The target is UPF0225 protein D7I43_26390, from bacteria: MGTVAKRGRRSSAPGDRAAPCPCGSGGPYARCCGPLHRGEVDAATAEALMRSRFSAFAVGDAGYLLRSWHERTRPARITLDPDRRWTRLEILATDRGGLLDTVGAVEFRAHYRAAGRPGTLTERSRFVRADGRWVYLDAEPG

The starting design is a 63-residue minibinder: MKKIKKILKEIFKYLKFFYKYGNPKEFEYLIEKYKEYIKKGKYEKFLKYLKNFYEKNFNNKGP

The two are predicted to dock like this:
């Protein structure tokens, strides 16, 4: 837990300040998901958390993924697949997850390339507020 | 009833795996979910839930 903020610098190399955020929000990483990865702010909504977690997969920030995961469902460690490059996130639907909610769900389609081939992952992820912060809980079965 | 027996056997295989390699809070949560699904007779859905949970937590399959 204490080392999570240190890992947020991996994807934001000094020369990449203008790099677009992987989450697709339209802004640069440094002003979009970067502050969340560095622990400077918390996600205000379940959708914002979903976007920040996609970005963390894209930039390789395993510490942020663990920190933003509900303690009851969190794995002991995360080893990100180096052969899978996450390229684009589509938010398909949201259910609750707003500023005043304590639960929410986000349906999304995440695009990736593996072994030079494109692929997608479509899921409906559940999120809850734990101690005032949005965290990832689990994926709903289909 | 052979189908449900097979499904339960696979469910317990996953639960034993999580008991051995997961943390106690994780296992406790999965037992709560087991009780919820089984009360409603949703054996296949719980197995699917466990498979997704495994893929997310141990294979890091994606966001």
């Amino acid at each position: 837990m204490g080392t999570v903020a240190k890992r947020g610098r991996r994807s934001s190399a000094p020369g990449d300040r203008a790099a677009p955020c992987p989450c697709g929000s339209g802004g640069p990483y440094a002003r979009c998901c970067g502050p969340l990865h560095r622990g400077e702010v918390d996600a205000a909504t379940a959708e914002a958390l979903m976007r920040s977690r996609f970005s963390a997969f894209a930039v390789g920030d395993a510490g942020y993924l663990l920190r933003s995961w509900h303690e009851r469902t969190r794995p002991a460690r995360i080893t990100l697949d180096p052969d899978r490059r996450w390229t684009r996130l589509e938010i398909l639907a949201t259910d609750r997850g707003g500023l005043l909610d304590t639960v929410g769900a986000v349906e999304f389609r995440a695009h990736y390339r593996a072994a030079g081939r494109p692929g997608t992952l479509t899921e409906r992820s559940r999120f809850v507020r734990a101690d005032g912060r949005w965290v990832y809980l689990d994926a709903e079965p289909g | 009833m052979k189908k449900i027996k097979k499904i339960l056997k696979e469910i317990f295989k996953y639960l034993k795996f999580f008991y051995k390699y997961g943390n106690p809070k994780e296992f406790e949560y999965l037992i709560e979910k087991y009780k919820e699904y089984i009360k409603k007779g949703k054996y296949e859905k719980f197995l699917k839930y466990l498979k997704n949970f495994y893929e997310k937590n141990f294979n890091n399959k994606g966001p």

The binder's second and third helices lie against a target loop running through E71, R72 and T73, and against the stretch from target Y136 to P141. Its C-terminal tail reaches a hydrophobic pocket lined by target M50, F54, F57 and W86. All structures and outcomes here come from a structural model, so they are plausible predictions that no experiment has checked.

Each trial makes several swaps in the incumbent, the best design so far. Swaps always refer to binder residues.

## Trial 1

What happens with Y37H/K56P, in helices 2 and 3 respectively?

Predicted affinity is lower, and the starting design stays. The variant cannot be placed reliably on the target. Before the swaps, Y37 only grazes target P141, whereas K56 lies against target W69 and Y136 and forms a salt bridge with target E123. Proline lacks lysine's reach and charge and tends to break helices, making it the likelier culprit.

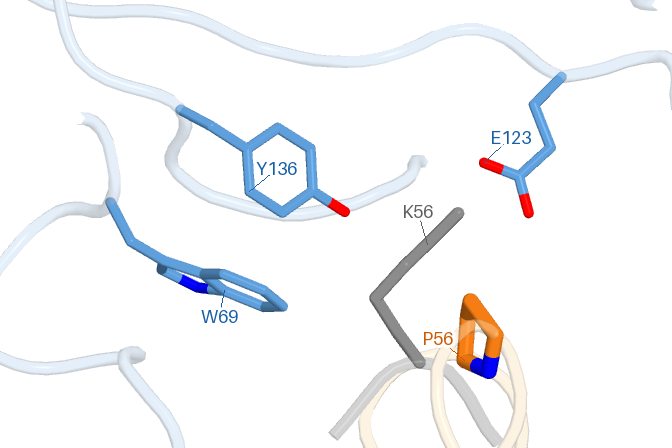
K56P is overlaid on the earlier pose, with the old side chain gray, the new one orange, and target W69, E123 and Y136 blue. Here and below, any dashes link polar atoms that lie close in one sampled model; the discussion ignores those that don't recur across predictions.

## Trial 2

How does the tail respond to G62P/P63V?

The result is a poorer predicted binder, with no dependable pose, and is dropped. In the incumbent, G62 skims target F57, W86 and L121, while P63 sits in the hydrophobic pocket. Valine is also nonpolar, so shape may be the trouble: the swaps stiffen a flexible position and remove the ring from the next.

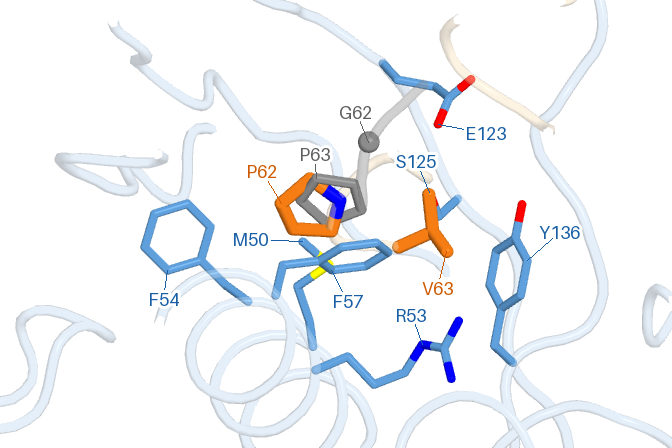
G62P/P63V is shown with target residues including M50, F54 and F57.

## Trial 3

What does K33E/F53I, one swap in each interface helix, do?

It brings a predicted loss, so the starting design remains. K33 sits near the similarly charged target R126, which makes glutamate look attractive, while F53 rests on target T73. The smaller, branched isoleucine may cost more packing than the charge reversal repays, but the variant's placement is too uncertain to tell.

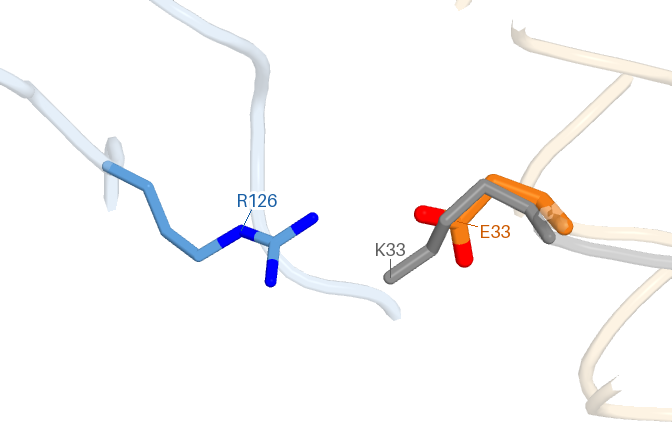
K33E appears beside target R126.

## Trial 4

How does the design fare with I31L in helix 2 and N52I in helix 3?

Predicted affinity is higher, and both swaps are carried forward. Position 31 has no lasting target contact before or after. N52 has none either, but I52 packs against target P141, and binder K45 now does too. Nonpolar surface against the proline ring plausibly helps, though leucine's greater liking for helices could also contribute.

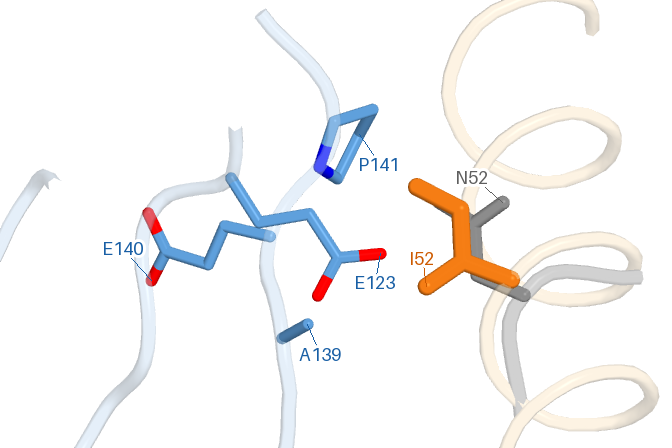
N52I is shown with target E123, A139, E140 and P141.

## Trial 5

What follows from E28L/F53Y?

A large predicted loss follows, and the incumbent stands. E28 in helix 2 only brushes target R72, while F53 meets target T73. The variant has no trustworthy pose, but tyrosine's hydroxyl may fit badly where the plain ring sits. Trial 3 also hints at a preference for phenylalanine, although neither trial changes it alone.

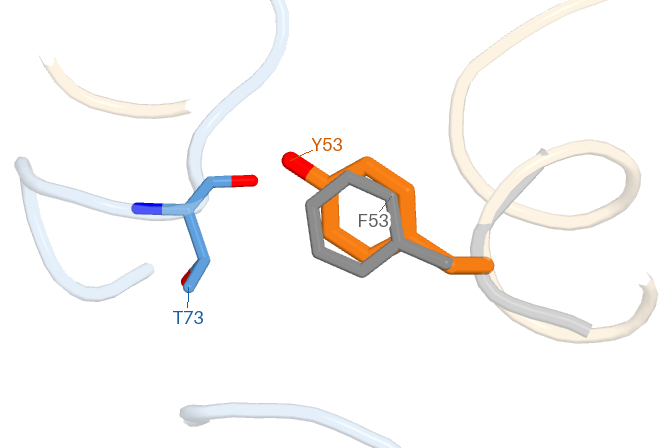
F53Y is laid onto the earlier pose beside target T73.

## Trial 6

How does K45E/Y49F, within helix 3, turn out?

This is a much poorer predicted binder, and it is set aside without a clear binding mode. K45 and Y49 both lean on target P141, and Y49 also packs against and hydrogen-bonds to target D138. Phenylalanine keeps the ring but lacks the hydroxyl for that bond. Glutamate may add to the cost by bringing negative charge toward an acidic stretch.

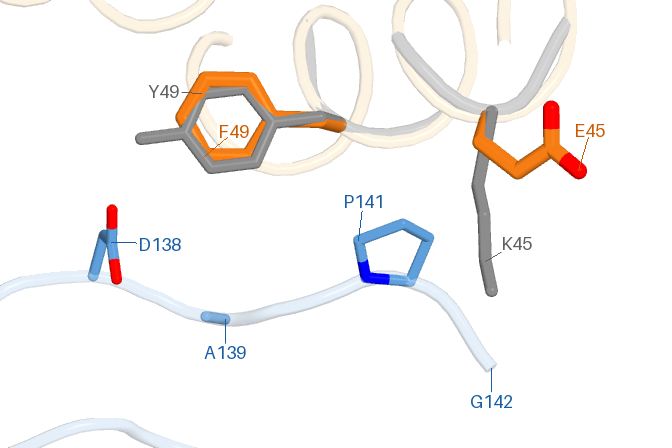
K45E/Y49F is superimposed on the earlier pose near target D138, P141 and G142.

## Trial 7

What is the effect of E32Q/Y49L/K61I?

Predicted affinity is far lower, so none is kept. In the incumbent, E32 on helix 2 forms a salt bridge with target R72, Y49 bonds to target D138, and the backbone of tail residue K61 bonds to target R84. Isoleucine would remove a positive charge near that arginine, but giving up the salt bridge and hydroxyl probably matters more. The new contacts cannot be established.

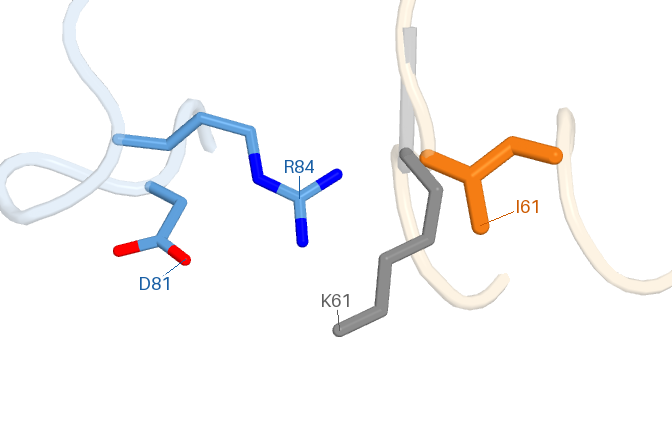
K61I is drawn with target D81 and R84.

## Trial 8

What comes of Y49G/P63A?

The predicted loss is large, with no settled pose, and the incumbent holds. Glycine has no side chain to replace the contacts of Y49 with target D138 and P141, and it tends to loosen helices. Alanine offers the target's hydrophobic pocket less surface than P63 does. Either swap could contribute.

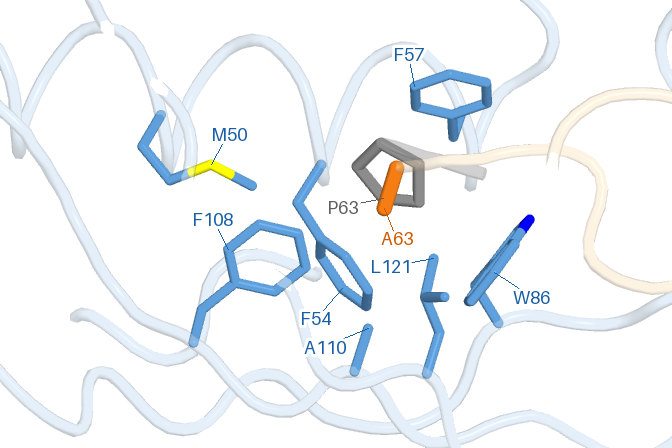
P63A is shown among target residues including M50, F54, F57 and W86.

## Trial 9

How does helix 2 take E28R/E32Q?

The variant is a far poorer predicted binder and is discarded. In the incumbent, E28 lies at the fringe of target R72, and E32 pairs with its charge. The swaps remove both negative charges and add a positive one. Attraction may thus turn into repulsion, though there is no reliable placement to confirm it.

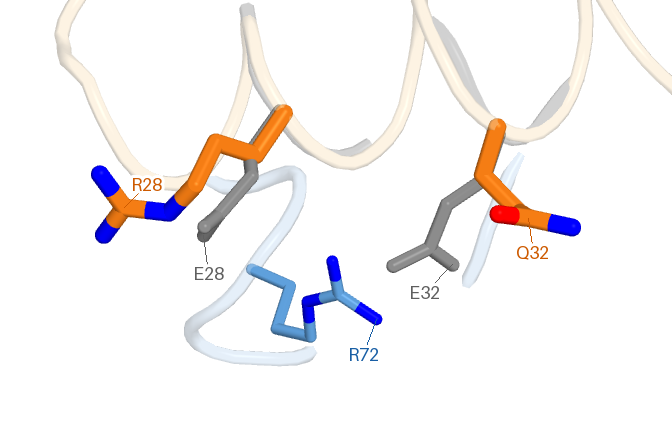
E28R/E32Q is set on the earlier pose beside target R72.

## Trial 10

What results from K25Y/E26Q/N60G, spanning helix 2 and the tail?

A predicted gain makes this the new incumbent. Y25 trades lysine's salt bridge with target E71 for packing on target R72. Where E26 only skirts the target loop, Q26 packs against its T73, hydrogen-bonds to the backbone of its T73 and R74, and pairs backbone to backbone with its R72. An amide can donate hydrogen bonds to backbone carbonyls, as a carboxylate cannot, which may explain the closer fit.

G60 gives up asparagine's packing on target I78 and T79 and its bond to the latter's backbone. Elsewhere, binder Y37 gains contact with target P141 as binder I52 loses it, and binder K56 regains its packing on target W69. No single swap can claim the result.

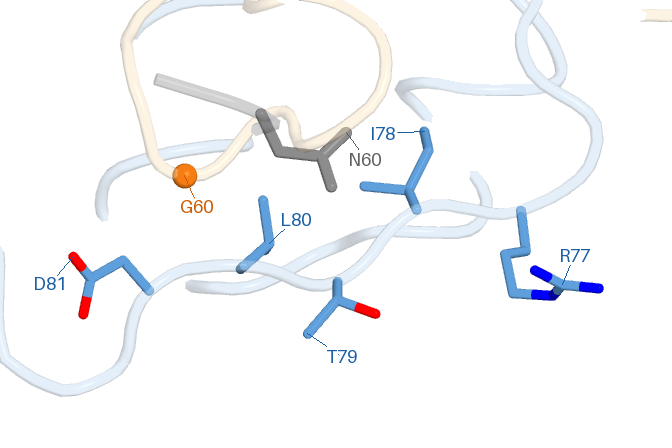
N60G appears alongside target R77 through D81.

## Trial 11

What does K33N/K56L do to the new incumbent?

It leaves predicted affinity much lower and the pose unresolved, so it is dropped. Asparagine should ease the repulsion between binder K33 and target R126. Leucine, however, cannot reproduce the salt bridge from K56 to target E123, even if it still meets target W69 and Y136. As in trial 1, lysine's long chain and charged tip may be what is missed.

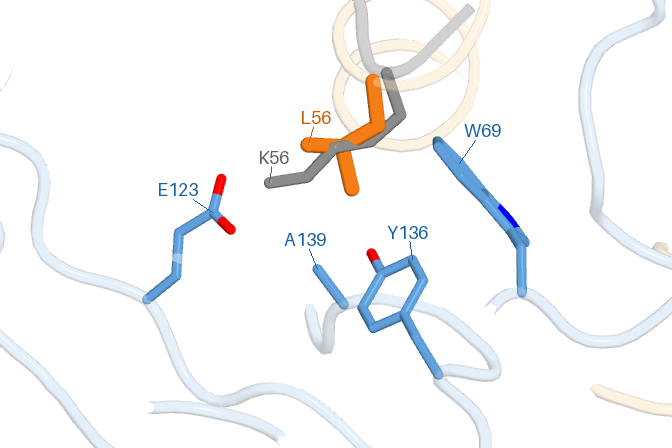
K56L is overlaid on the earlier pose with target W69, E123 and Y136.

## Trial 12

How does Y37F/Y49P/G62N compare with the incumbent?

It is a much poorer predicted binder and goes no further. Both tyrosines lie against target P141, with Y49 also bonding to target D138, while G62 borders the pocket. Proline would remove the Y49 contacts and could distort helix 3. That makes it the leading suspect, but without a credible pose the other swaps cannot be cleared.

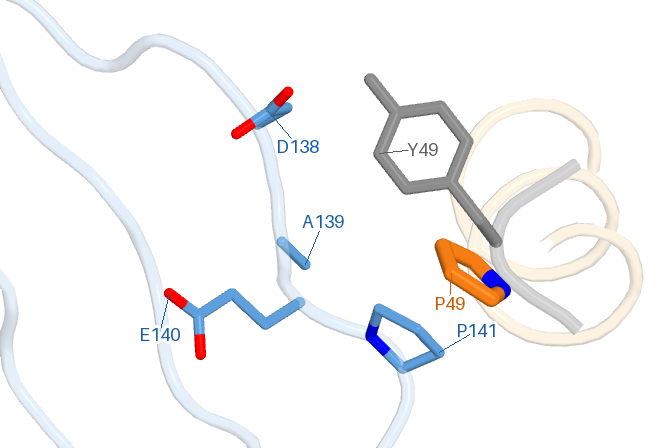
Y49P is placed on the earlier pose beside target D138 through P141.

## Trial 13

What happens with Q26Y/K61A?

The pair produces a large predicted loss and is rejected. Q26 fits closely against the backbone of target R72 to R74, where a bulky tyrosine may be unable to copy its hydrogen bonds. K61 bonds to target R84 through its backbone, which alanine retains. This points toward position 26, although the variant's own contacts are unknown.

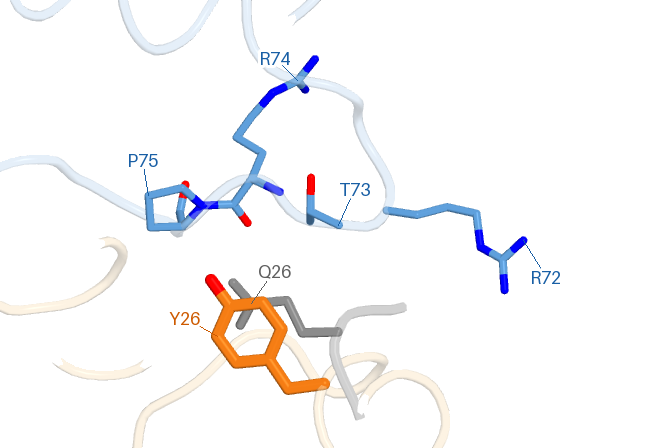
Q26Y is shown with target R72, T73, R74 and P75.

## Trial 14

What about N23E/E55D, in the loop before helix 2 and in helix 3?

This is a better predicted binder, and it becomes the incumbent. N23 hydrogen-bonds to the backbone of target R74, whereas E23 rests against target A76. Binder Y25 now takes up a bond to that backbone and adds packing on target E71. Position 55 makes no persistent contact with either side chain. The rearrangement along the target loop may be responsible, but the swaps are not tested separately.

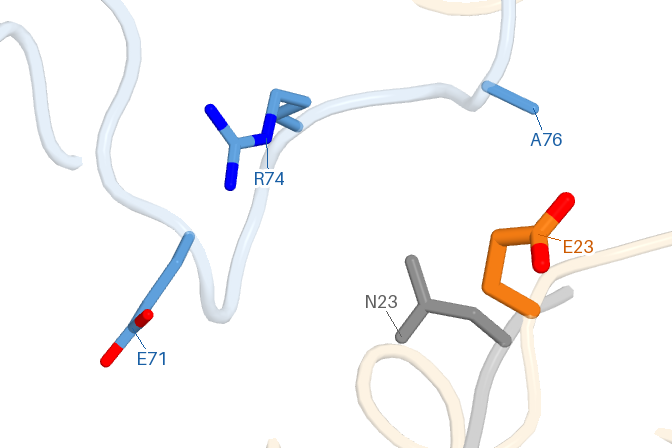
N23E is drawn with target E71, R74 and A76.

## Trial 15

Where does E32S/K56A/P63D lead?

Predicted affinity is far lower, no convincing pose emerges, and the incumbent stays. Serine and alanine cannot form the salt bridges that E32 and K56 make with target R72 and E123, respectively. Aspartate also presents a charge to the nonpolar pocket around P63, whose contacts now include target F108. Each is a plausible cost.

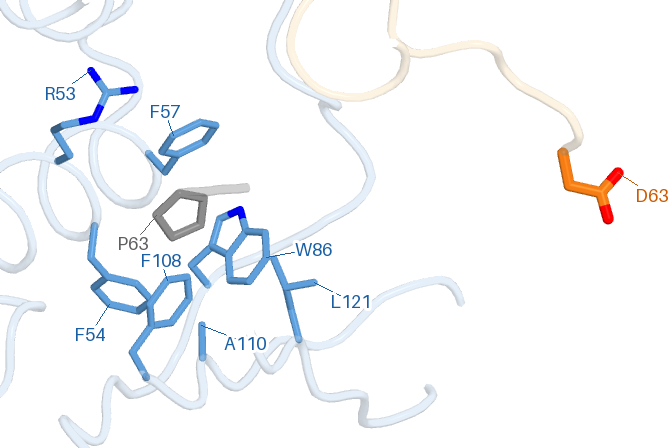
P63D is laid onto the earlier pose among target residues including F54, F57, W86 and F108.

## Trial 16

What is the outcome of E23D/Y29K/K56R?

The swaps bring a large predicted loss and are not retained. E23D and K56R preserve charge but alter the side chains facing target A76 and E123. Y29K is more drastic: this helix 2 tyrosine packs against target R72, T73 and L137 and hydrogen-bonds to target R126 and D138. A lysine between those arginines seems a poor substitute, though the variant's position remains uncertain.

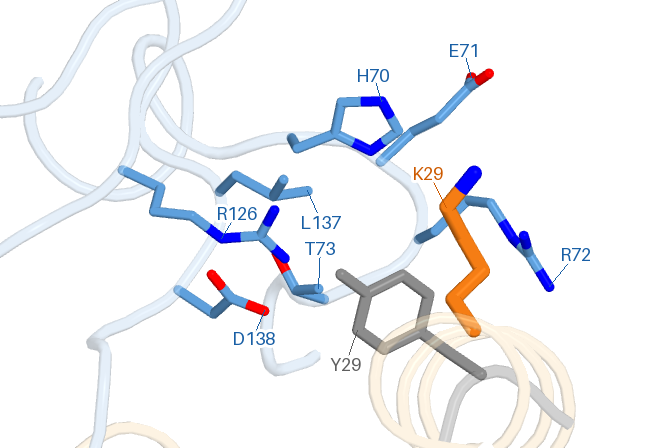
Y29K is superimposed on the earlier pose near target R72, T73, R126, L137 and D138.

## Trial 17

How does E23N/Y25K/P63A, which restores two starting residues and alters the tail, fare?

Predicted affinity is lower, and the incumbent is kept. N23 exchanges packing on target A76 for its old bond to the target R74 backbone. K25 recovers the salt bridge with target E71 in place of tyrosine's packing and hydrogen bond. A63 reaches only W86 in the target pocket.

New contacts from binder Q26, G60 and K61, to target R74, T79 and R84 respectively, do not make up the difference. The emptier pocket is a likely cause, though the reversions may share the blame.

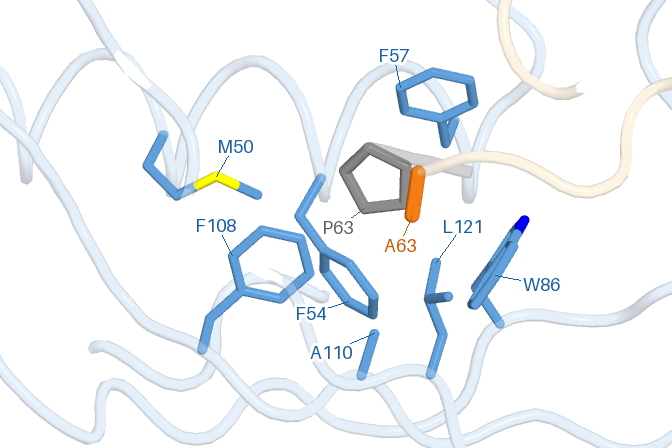
P63A appears with target residues including M50, F54, F57, W86 and F108.

## Trial 18

What does Y25K/K45S do?

Predicted affinity is about the same, so the incumbent remains. K25 loses tyrosine's bond to the target R74 backbone, but forms a salt bridge with target E71 and still lies against target R72. S45 gives up lysine's contacts with target P141 and G142, and binder Y37 and Y49 also stop packing on that proline.

Meanwhile, binder E23 gains packing on target P75, and binder Q26 adds contacts with target R72 and R74. These shifts may offset one another, suggesting that neither Y25 nor K45 is essential.

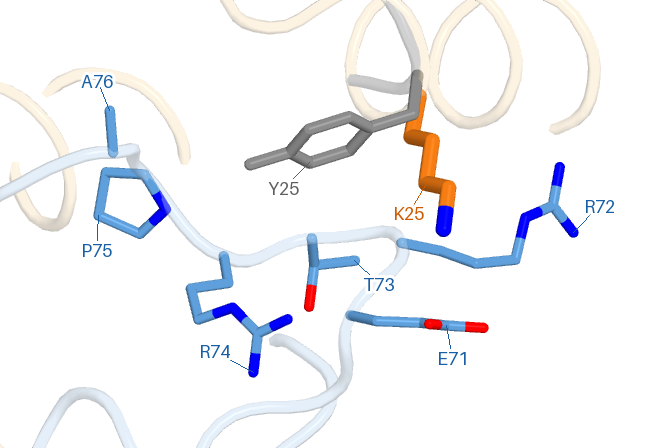
Y25K is shown along target E71 through A76.

## The final design

The best design overall comes from trial 14: MKKIKKILKEIFKYLKFFYKYGEPYQFEYLLEKYKEYIKKGKYEKFLKYLKIFYDKNFNGKGP

It carries N23E/K25Y/E26Q/I31L/N52I/E55D/N60G. Its predicted affinity is far higher than the starting design's, and its interface is modelled with confidence.

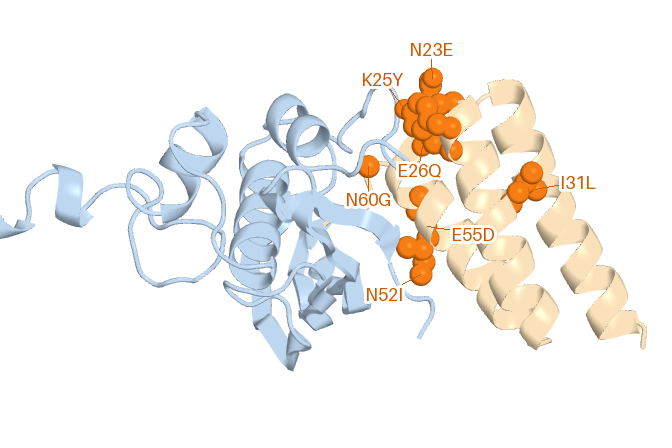
The final complex shows the target in pale blue and the binder in pale orange, with side chains that differ from the start as orange spheres.

## What this target wants

Because every trial combines swaps, preferences at single positions are inferences. Along the target's E71 to A76 loop, the predictions favor a glutamine at binder position 26 to bond with the backbone, an acid at 32 to pair with target R72, and phenylalanine at 53 against target T73. Binder position 25 appears to accept tyrosine or lysine.

Around target D138, they favor tyrosines at binder positions 29 and 49, whose rings pack while their hydroxyls form hydrogen bonds. Lysine at binder position 56 suits both the aromatic surface of target W69 and Y136 and the charge of target E123. In the tail, proline at 63 fits the hydrophobic pocket, perhaps helped by a flexible glycine at 62, while the side chain at 60 seems dispensable.

The predictions argue against proline or glycine at the contact positions of helix 3, positive charge in place of the acids near target R72, and a smaller or charged residue in the pocket. Removing the like charges at binder K33 and K61 brings no predicted gain when a packing residue, hydrogen bond or salt bridge is sacrificed at the same time.